# Fitting an antibody to the helices and strand of a putative quinol monooxygenase

This site posed a mixed chemical problem: nonpolar side chains to cover, charged helix residues to pair, and a strand offering backbone hydrogen bonds. The target was a putative quinol monooxygenase from an unclassified Formosa, possibly one domain of it. All complexes here were modeled, and the binding outcomes are predictions drawn from them, not measurements.

Target: MKNQLSIIAKISAKAEHTEFVKDALLHLVKASRPDKGCINYNLLQDNTDKNSFVVYENWKDEAALDLHLNTAHFKAFMEKTEGMLSEFTVNKMTMIS

Starting antibody Fv: VH: QVQLVQSGAEVKKPGSSVKVSCKASGGGSSIGVISWVRQAPGQGLEWMGWIYPSKGETNYAQKFQGRVIITADESSNTAYMELNSLKSEDTAVYYCAKNVILPSFGINGLSIGPMDIWGQGTMVTVSS VL: DIVLTQTPLSLPVSLGDQASISCRSSQSLLDSDGSNQLHWYLQKPGQSPKLLIYKASIRDSGVPDRFSGSGSGTDFTLKISRVEAEDLGVYFCSQSLEGYTFTFGAGTKLELK

Structure prediction before any mutation:
């Protein structure tokens, strides 16, 4: 896909909030997969650090990602988890293989 | 749905201080980021500063540095704006507003975005 | 500080007209992640401001598609394809570059001729 956009989101929960954040992420995944232009939206948990999660996403283009960030379910996720995360880093990537 | 409800109108004398409250309801466990914006009668909007309680950070517009103090009480989901050494030019409606927190790619991952939810405003009149 | 200059300051229209409002920034609003940190608000008479468009072109939830935003860097435009009575009020552009400080344009009053 020429304009396809990949996203790696690293999200770590504070230890006392891990189960809540995990459940919030699972809900976010389910709500996000039907978003216009979403190719895939996958949640991974680190095998060693159970507080650590990665969301691997592929979008048709930047415009699709922008629409996703404006959805009620994405805004709700950010609101519900405010103050519960020890890390939230997001990188835009190009698939090269 | 998050709602912001502000304290009532105030009449103040020059040289005094005012403290306006902004209570958030219907939100999560954190108040989030709260900005304060004022509007003098017939004038435009003027951003005063924000508070980010979960990070322990505040930031103020240079015009208000030294005169404004923005605080928050997370246990009551309430933010406060205190403006000192009041002058007649400080007569305005004072708004609190909740900033959207958006992904900011390639740095710390989050950035403070525009003000999505606004309080009803608090009229502060400074008269001699 | 980043200065935002809006033109015109007053825009008289008839209902059904197309309206165009310009916002020019004293410096580029293109953030390090490649997005333009320029936003548009509408303040209707007697009301608090309401977010219309953020990041130059993204409509907030519930904003009609007759509103569109465009531009990049220093020059931005808000267009209303067919003005309705509920669109009357003062439009402000605002910047949030790097999330540190915020400034507003002086406003454009959209009013009936």
């Amino acid at each position: 896909m020429k304009n396809q956009l990949s996203i790696i989101a690293k999200i770590s929960a504070k230890a006392e909030h891990t189960e809540f954040v995990k459940d919030a992420l699972l809900h976010l995944v389910k709500a996000s997969r039907p978003d216009k232009g979403c190719i895939n939206y996958n949640l991974l948990q680190d095998n060693t650090d159970k507080n650590s999660f990665v969301v691997y996403e592929n979008w048709k283009d930047e415009a699709a990602l922008d629409l996703h960030l404006n959805t009620a379910h994405f805004k709700a996720f950010m609101e519900k988890t405010e103050g519960m995360l020890s890390e939230f880093t997001v990188n835009k990537m190009t698939m090269i293989s | 749905q998050v709602q912001l409800v502000q304290s009532g109108a105030e009449v103040k004398k020059p040289g005094s201080s005012v403290k306006v409250s902004c209570k958030a309801s219907g939100g999560g466990s954190s108040i989030g980021v709260i900005s304060w914006v004022r509007q003098a009668p017939g004038q435009g909007l003027e951003w005063m500063g924000w508070i980010y309680p979960s990070k322990g950070e505040t930031n103020y517009a240079q015009k208000f540095q030294g005169r404004v103090i923005i605080t928050a009480d997370e246990s009551s989901n309430t933010a406060y704006m205190e403006l000192n050494s009041l002058k007649s030019e400080d007569t305005a409606v004072y708004y609190c507003a909740k900033n959207v927190i958006l992904p900011s790619f390639g740095i710390n991952g989050l950035s403070i975005g525009p003000m999505d939810i606004w309080g009803q405003g608090t009229m502060v009149t400074v008269s001699s | 500080d980043i200065v935002l200059t809006q033109t015109p300051l007053s825009l008289p229209v008839s209902l059904g007209d197309q309206a165009s409002i310009s916002c020019r920034s004293s410096q580029s609003l293109l953030d390090s992640d490649g997005s333009n940190q320029l936003h548009w608000y509408l303040q209707k008479p007697g009301q608090s401001p309401k977010l219309l468009i953020y990041k130059a072109s993204i409509r907030d939830s519930g904003v009609p598609d007759r509103f569109s935003g465009s531009g990049s860097g220093t020059d931005f435009t808000l267009k209303i394809s067919r003005v309705e009575a509920e669109d009357l009020g003062v439009y402000f552009c605002s910047q949030s570059l790097e999330g540190y400080t915020f400034t507003f344009g002086a406003g454009t009053k959209l009013e009936l001729k």

Numbering is sequential along each chain. Initially, heavy-chain CDR-H3 lay against target L65, L69, F74, M78, F88, V90 and K92. Other heavy-chain residues met target E79 and E82, while the light chain faced target D66, N70 and K75.

## Heavy-chain L102->Q

Heavy-chain L102, in CDR-H3, had no consistent contact with the target. With glutamine there, computed binding went up, and this became the best design so far.

Q102 rested against target L69. The light chain also rearranged its contacts, gaining a salt bridge from K55 to target D66 and losing one from D60 to target K75. Glutamine may have suited a partly exposed position, with methylenes to touch leucine and an amide to face water.

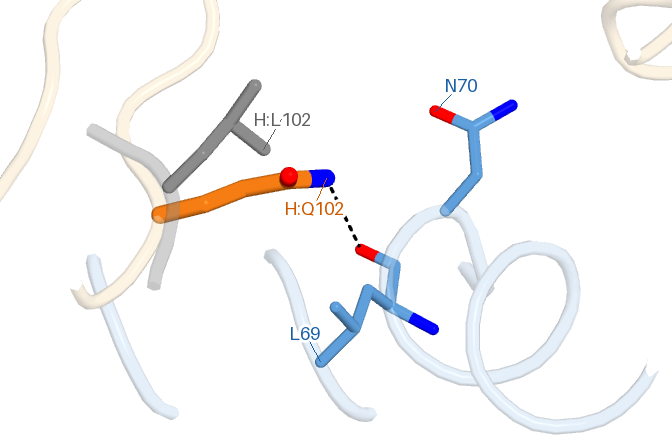
Heavy-chain L102->Q beside target L69 and N70, with the old side chain gray, the new one orange and target residues blue. Throughout, dashed lines are the polar contacts of just the one model drawn; only those that persist from model to model count as bonds in the text.

## Heavy-chain I101->W and light-chain I58->K

Heavy-chain I101 only grazed target M78, while light-chain I58, in CDR-L2, lay against target D66 and L67. Swapping both made a far poorer predicted binder. The model could not place it reliably, so neither added bulk nor added charge could be singled out.

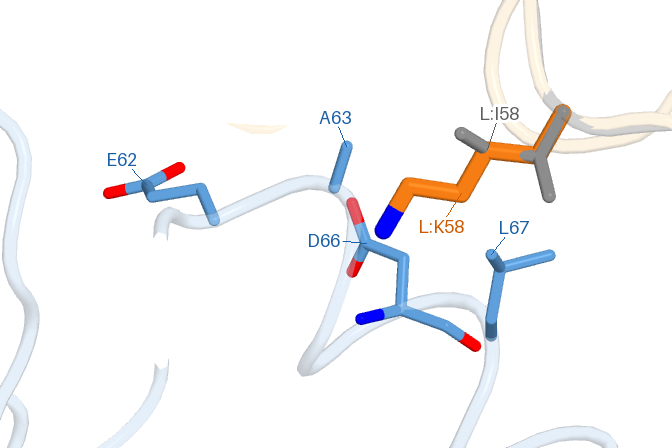
Light-chain I58->K near target D66 and L67, with the variant laid onto the earlier pose.

## Light-chain I58->W

This variant changed only light-chain I58, the neighbor of target D66 and L67. Computed binding fell sharply, and no dependable pose emerged. Tryptophan was poorly tolerated in this particular background, with no contacts to show why.

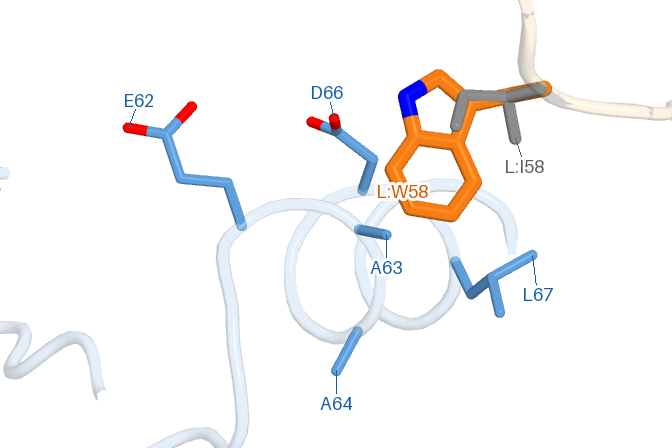
Light-chain I58->W near target A63, D66 and L67, with the variant laid onto the earlier pose.

## Heavy-chain S30->N and light-chain I58->W

Here the same light-chain swap, beside target D66 and L67, joined one at heavy-chain S30, a CDR-H1 residue touching target E82. By the model, the variant was much less likely to bind, and its placement was uncertain. Tryptophan alone had already done that, so little was learned about asparagine.

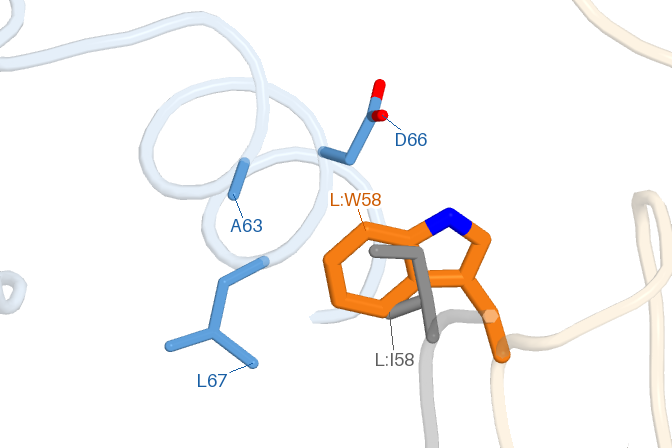
Light-chain I58->W near target A63, D66 and L67.

## Heavy-chain F105->L and light-chain E98->D

Heavy-chain F105 nestled among target L65, L69, V90 and K92; light-chain E98, in CDR-L3, had no lasting target contact. Computed binding dropped steeply, leaving no trustworthy pose. Leucine may have been too small to span helix and strand as the ring did, though the aspartate was not tested separately.

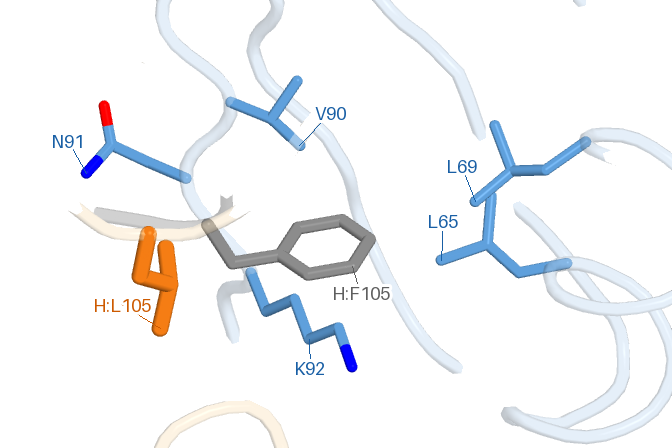
Heavy-chain F105->L among target L65, L69, V90 and K92.

## Heavy-chain P103->E and F105->H

Heavy-chain P103 sat against target F74, F88 and V90, and F105 against L65, L69, V90 and K92. The double swap gave a much poorer predicted binder without a settled pose. Both replacements brought polar groups to a largely nonpolar surface, probably at a cost in lost hydration, and removing proline may have loosened the loop.

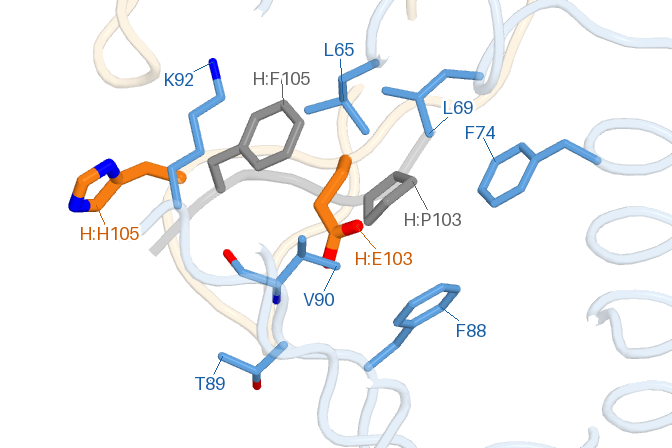
Heavy-chain P103->E and F105->H near target L69, F74, F88 and V90, with the variant laid onto the earlier pose.

## Heavy-chain Q102->V and G109->W

Heavy-chain Q102 touched target L69, and G109 hydrogen-bonded to target F88, backbone to backbone. Computed binding went far down, and the model found no convincing arrangement. A large side chain may have disturbed the strand pairing at G109, but valine could also have contributed.

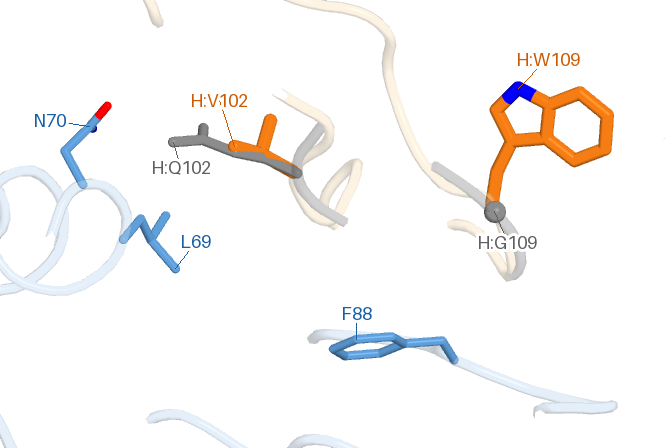
Heavy-chain G109->W and Q102->V near target L69, N70 and F88.

## Heavy-chain G109->R and D116->L

Heavy-chain G109 paired with the backbone of target F88, and D116 formed a salt bridge with target K75. This variant was less likely to bind, by the model.

R109 merely brushed F88, without the backbone bond. L116 leaned on K75 but could not balance its charge, although light-chain D60 picked up that role. Either swap could have been responsible, but both replacements of G109 were consistent with a preference for glycine.

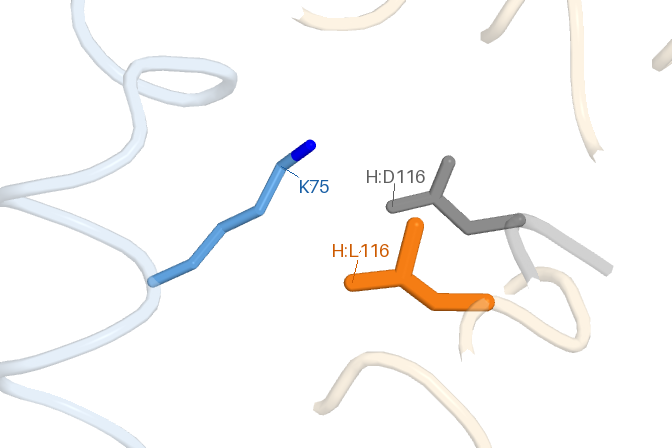
Heavy-chain D116->L beside target K75.

## Heavy-chain L110->V and light-chain S35->N

Heavy-chain L110 contacted target M78 and F88, while light-chain S35, in CDR-L1, had no regular target partner. Computed binding rose greatly, and both swaps were carried forward alongside Q102.

V110 kept F88 but gave up M78, and N35 lightly touched target D66. Heavy-chain P103 reached target L69, and the light-chain salt bridge from D60 to K75 returned as that from K55 to D66 disappeared. The shorter, strand-favoring valine may have seated the loop better, but these modest changes did not clearly explain the gain or assign it to either swap.

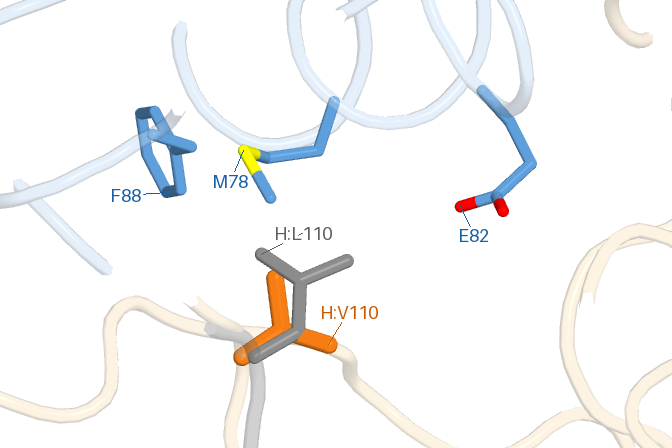
Heavy-chain L110->V near target M78, E82 and F88.

## Heavy-chain F105->L and G106->R

Heavy-chain F105 covered target L65, L69, V90 and K92, and G106 made a backbone hydrogen bond with V90. The result was a far poorer predicted binder with no reliable pose. Shrinking the ring and enlarging the glycine might each have unseated this stretch of CDR-H3.

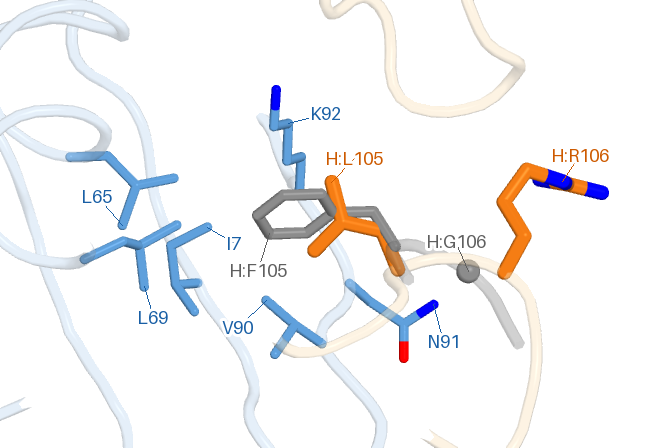
Heavy-chain F105->L and G106->R near target L65, L69, V90 and K92.

## Heavy-chain S29->T

Heavy-chain S29, in CDR-H1, just skimmed target M84. Threonine left computed binding essentially unchanged and was not kept. It touched M84 just as lightly, suggesting that an extra methyl group mattered little at this edge.

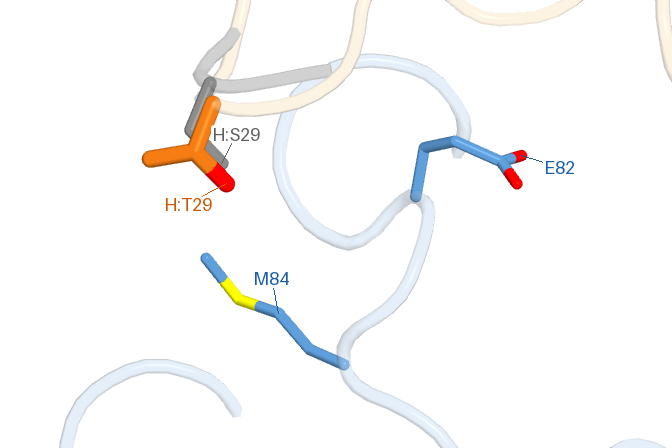
Heavy-chain S29->T near target E82 and M84.

## Heavy-chain G106->R

This time heavy-chain G106, the backbone partner of target V90, was changed alone. The model judged the variant much less likely to bind.

R106 held no persistent target contact, and heavy-chain P103 also lost V90. Glycine probably allowed a close approach or backbone shape that arginine could not. This swap could by itself have accounted for the earlier drop when paired with F105->L.

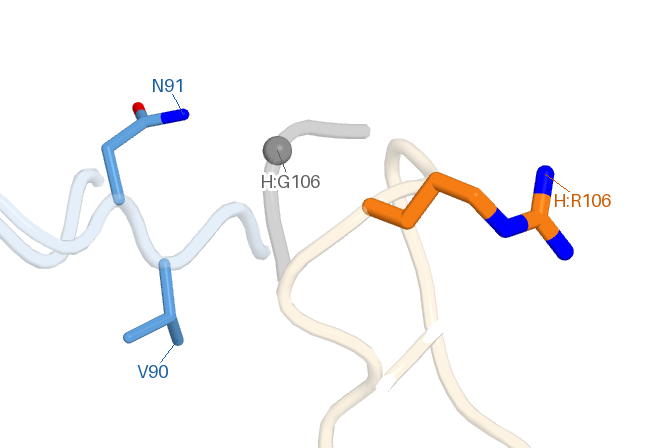
Heavy-chain G106->R beside target V90 and N91.

## Heavy-chain G28->S and F105->Y

Heavy-chain G28 made glancing contact with target E79 and K80, while F105 lay among L65, L69, V90 and K92. Computed binding went down.

S28 gained a hydrogen bond to E79, but Y105 lost L69, and heavy-chain Q102 lost a hydrogen bond it had been making to the L69 backbone. Tyrosine's hydroxyl may have displaced the ring, though that swap was not isolated.

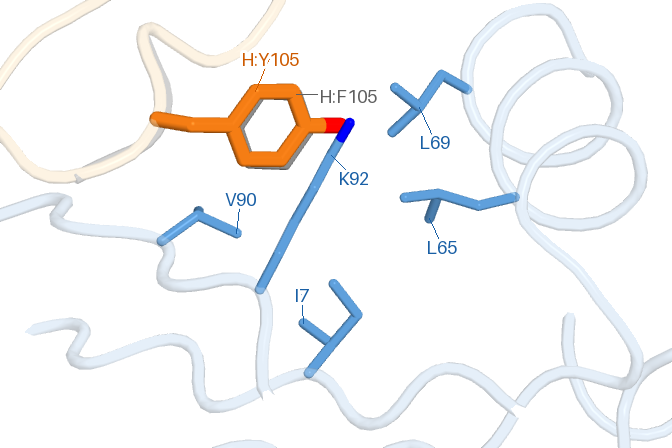
Heavy-chain F105->Y among target I7, L65, L69, V90 and K92.

## Light-chain I58->R and D60->T

Light-chain I58 touched target D66, and D60 held a hydrogen bond to target N70 and a salt bridge with K75. Together the swaps made a poorer predicted binder.

R58 touched target A63 and formed a salt bridge with D66, as did light-chain K55, but T60 kept neither of its predecessor's partners. The new charge pairs apparently did not compensate, perhaps because exposed salt bridges compete with water.

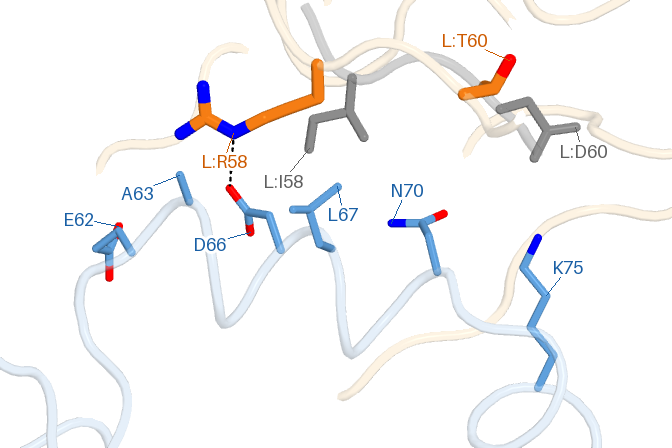
Light-chain I58->R and D60->T near target A63, D66, N70 and K75.

## Heavy-chain S30->R and S54->N

Both heavy-chain serines met target E82, S30 by close contact and S54, in CDR-H2, by a hydrogen bond. By the model, binding became less likely.

N54 retained the hydrogen bond, but R30 only brushed E79 and E82, forming no salt bridge. Light-chain D60 also lost its bridge to target K75. Small side chains may have fitted around E82 more easily.

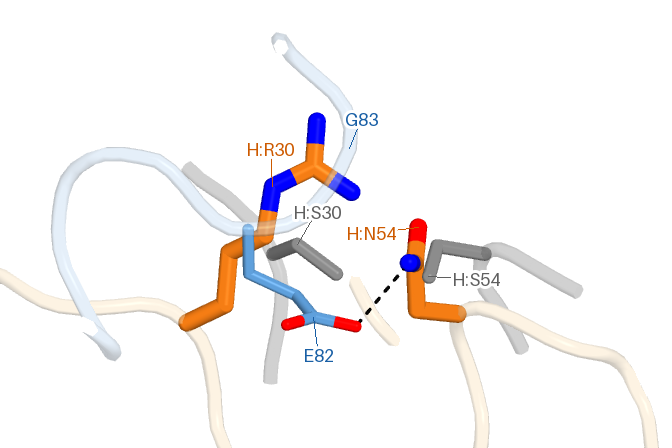
Heavy-chain S54->N and S30->R near target E82 and G83.

## Heavy-chain S104->K and light-chain I58->W

Heavy-chain S104 had no stable target contact, and light-chain I58 rested on target D66. Computed binding went up, and both swaps were kept.

K104 scarcely reached target V90, while W58 spread across target D66, L67 and N70. Heavy-chain S30 and I101 gained interactions with target E82, though D116 lost its salt bridge to K75. The broad indole plausibly covered more helix. Since the same swap had fared badly before, its effect apparently depended on K104, the inherited V110 and N35, or some combination.

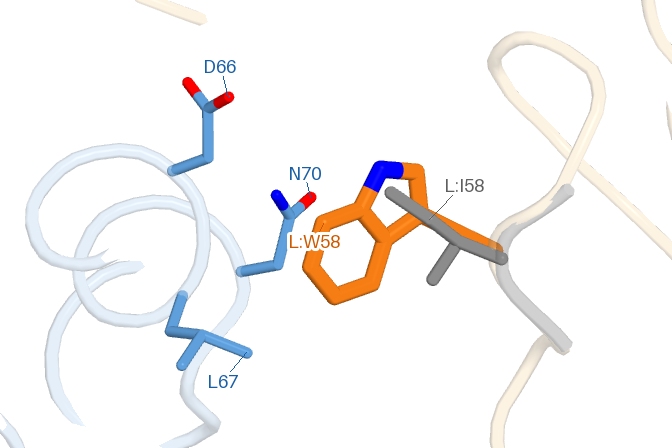
Light-chain I58->W beside target D66, L67 and N70, with the old binder laid onto the new pose.

## What the predictions favor

The best design overall carried heavy-chain L102->Q, S104->K and L110->V with light-chain S35->N and I58->W. It was a far better predicted binder than the start, with a confidently modeled interface.

Final sequence: VH: QVQLVQSGAEVKKPGSSVKVSCKASGGGSSIGVISWVRQAPGQGLEWMGWIYPSKGETNYAQKFQGRVIITADESSNTAYMELNSLKSEDTAVYYCAKNVIQPKFGINGVSIGPMDIWGQGTMVTVSS VL: DIVLTQTPLSLPVSLGDQASISCRSSQSLLDSDGNNQLHWYLQKPGQSPKLLIYKASWRDSGVPDRFSGSGSGTDFTLKISRVEAEDLGVYFCSQSLEGYTFTFGAGTKLELK

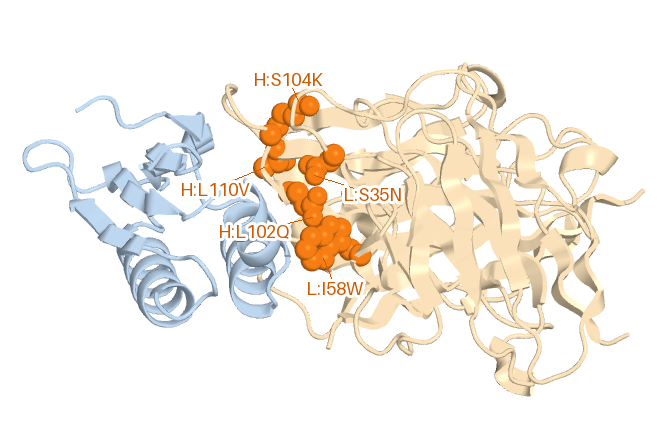
The final complex, with the target pale blue, the binder pale orange and side chains that differ from the start as orange spheres.

The predictions favor a heavy-chain CDR-H3 that pairs with the target strand through G106 and G109, at V90 and F88, and covers the adjacent nonpolar surface. That means proline at 103 against target F74 and F88, phenylalanine at 105 against L65, L69, V90 and K92, and a compact valine at 110. Glutamine was preferred over leucine at 102.

Around this core, the modeled interface uses hydrogen-bond donors at heavy-chain S30, Y52 and S54 for target E82, and heavy-chain K98 to pair with E79. Light-chain Y54 and K55 supply hydrogen bonds to target N70, with Y54 also reaching K75. Tryptophan at light-chain 58 is favored only in the final background.

The predictions argue against bulky replacements for the strand-pairing glycines, most directly at heavy-chain 106. From paired swaps alone, they also discourage polar groups at heavy-chain 103 and 105, and trading established polar contacts for new charges at the rim.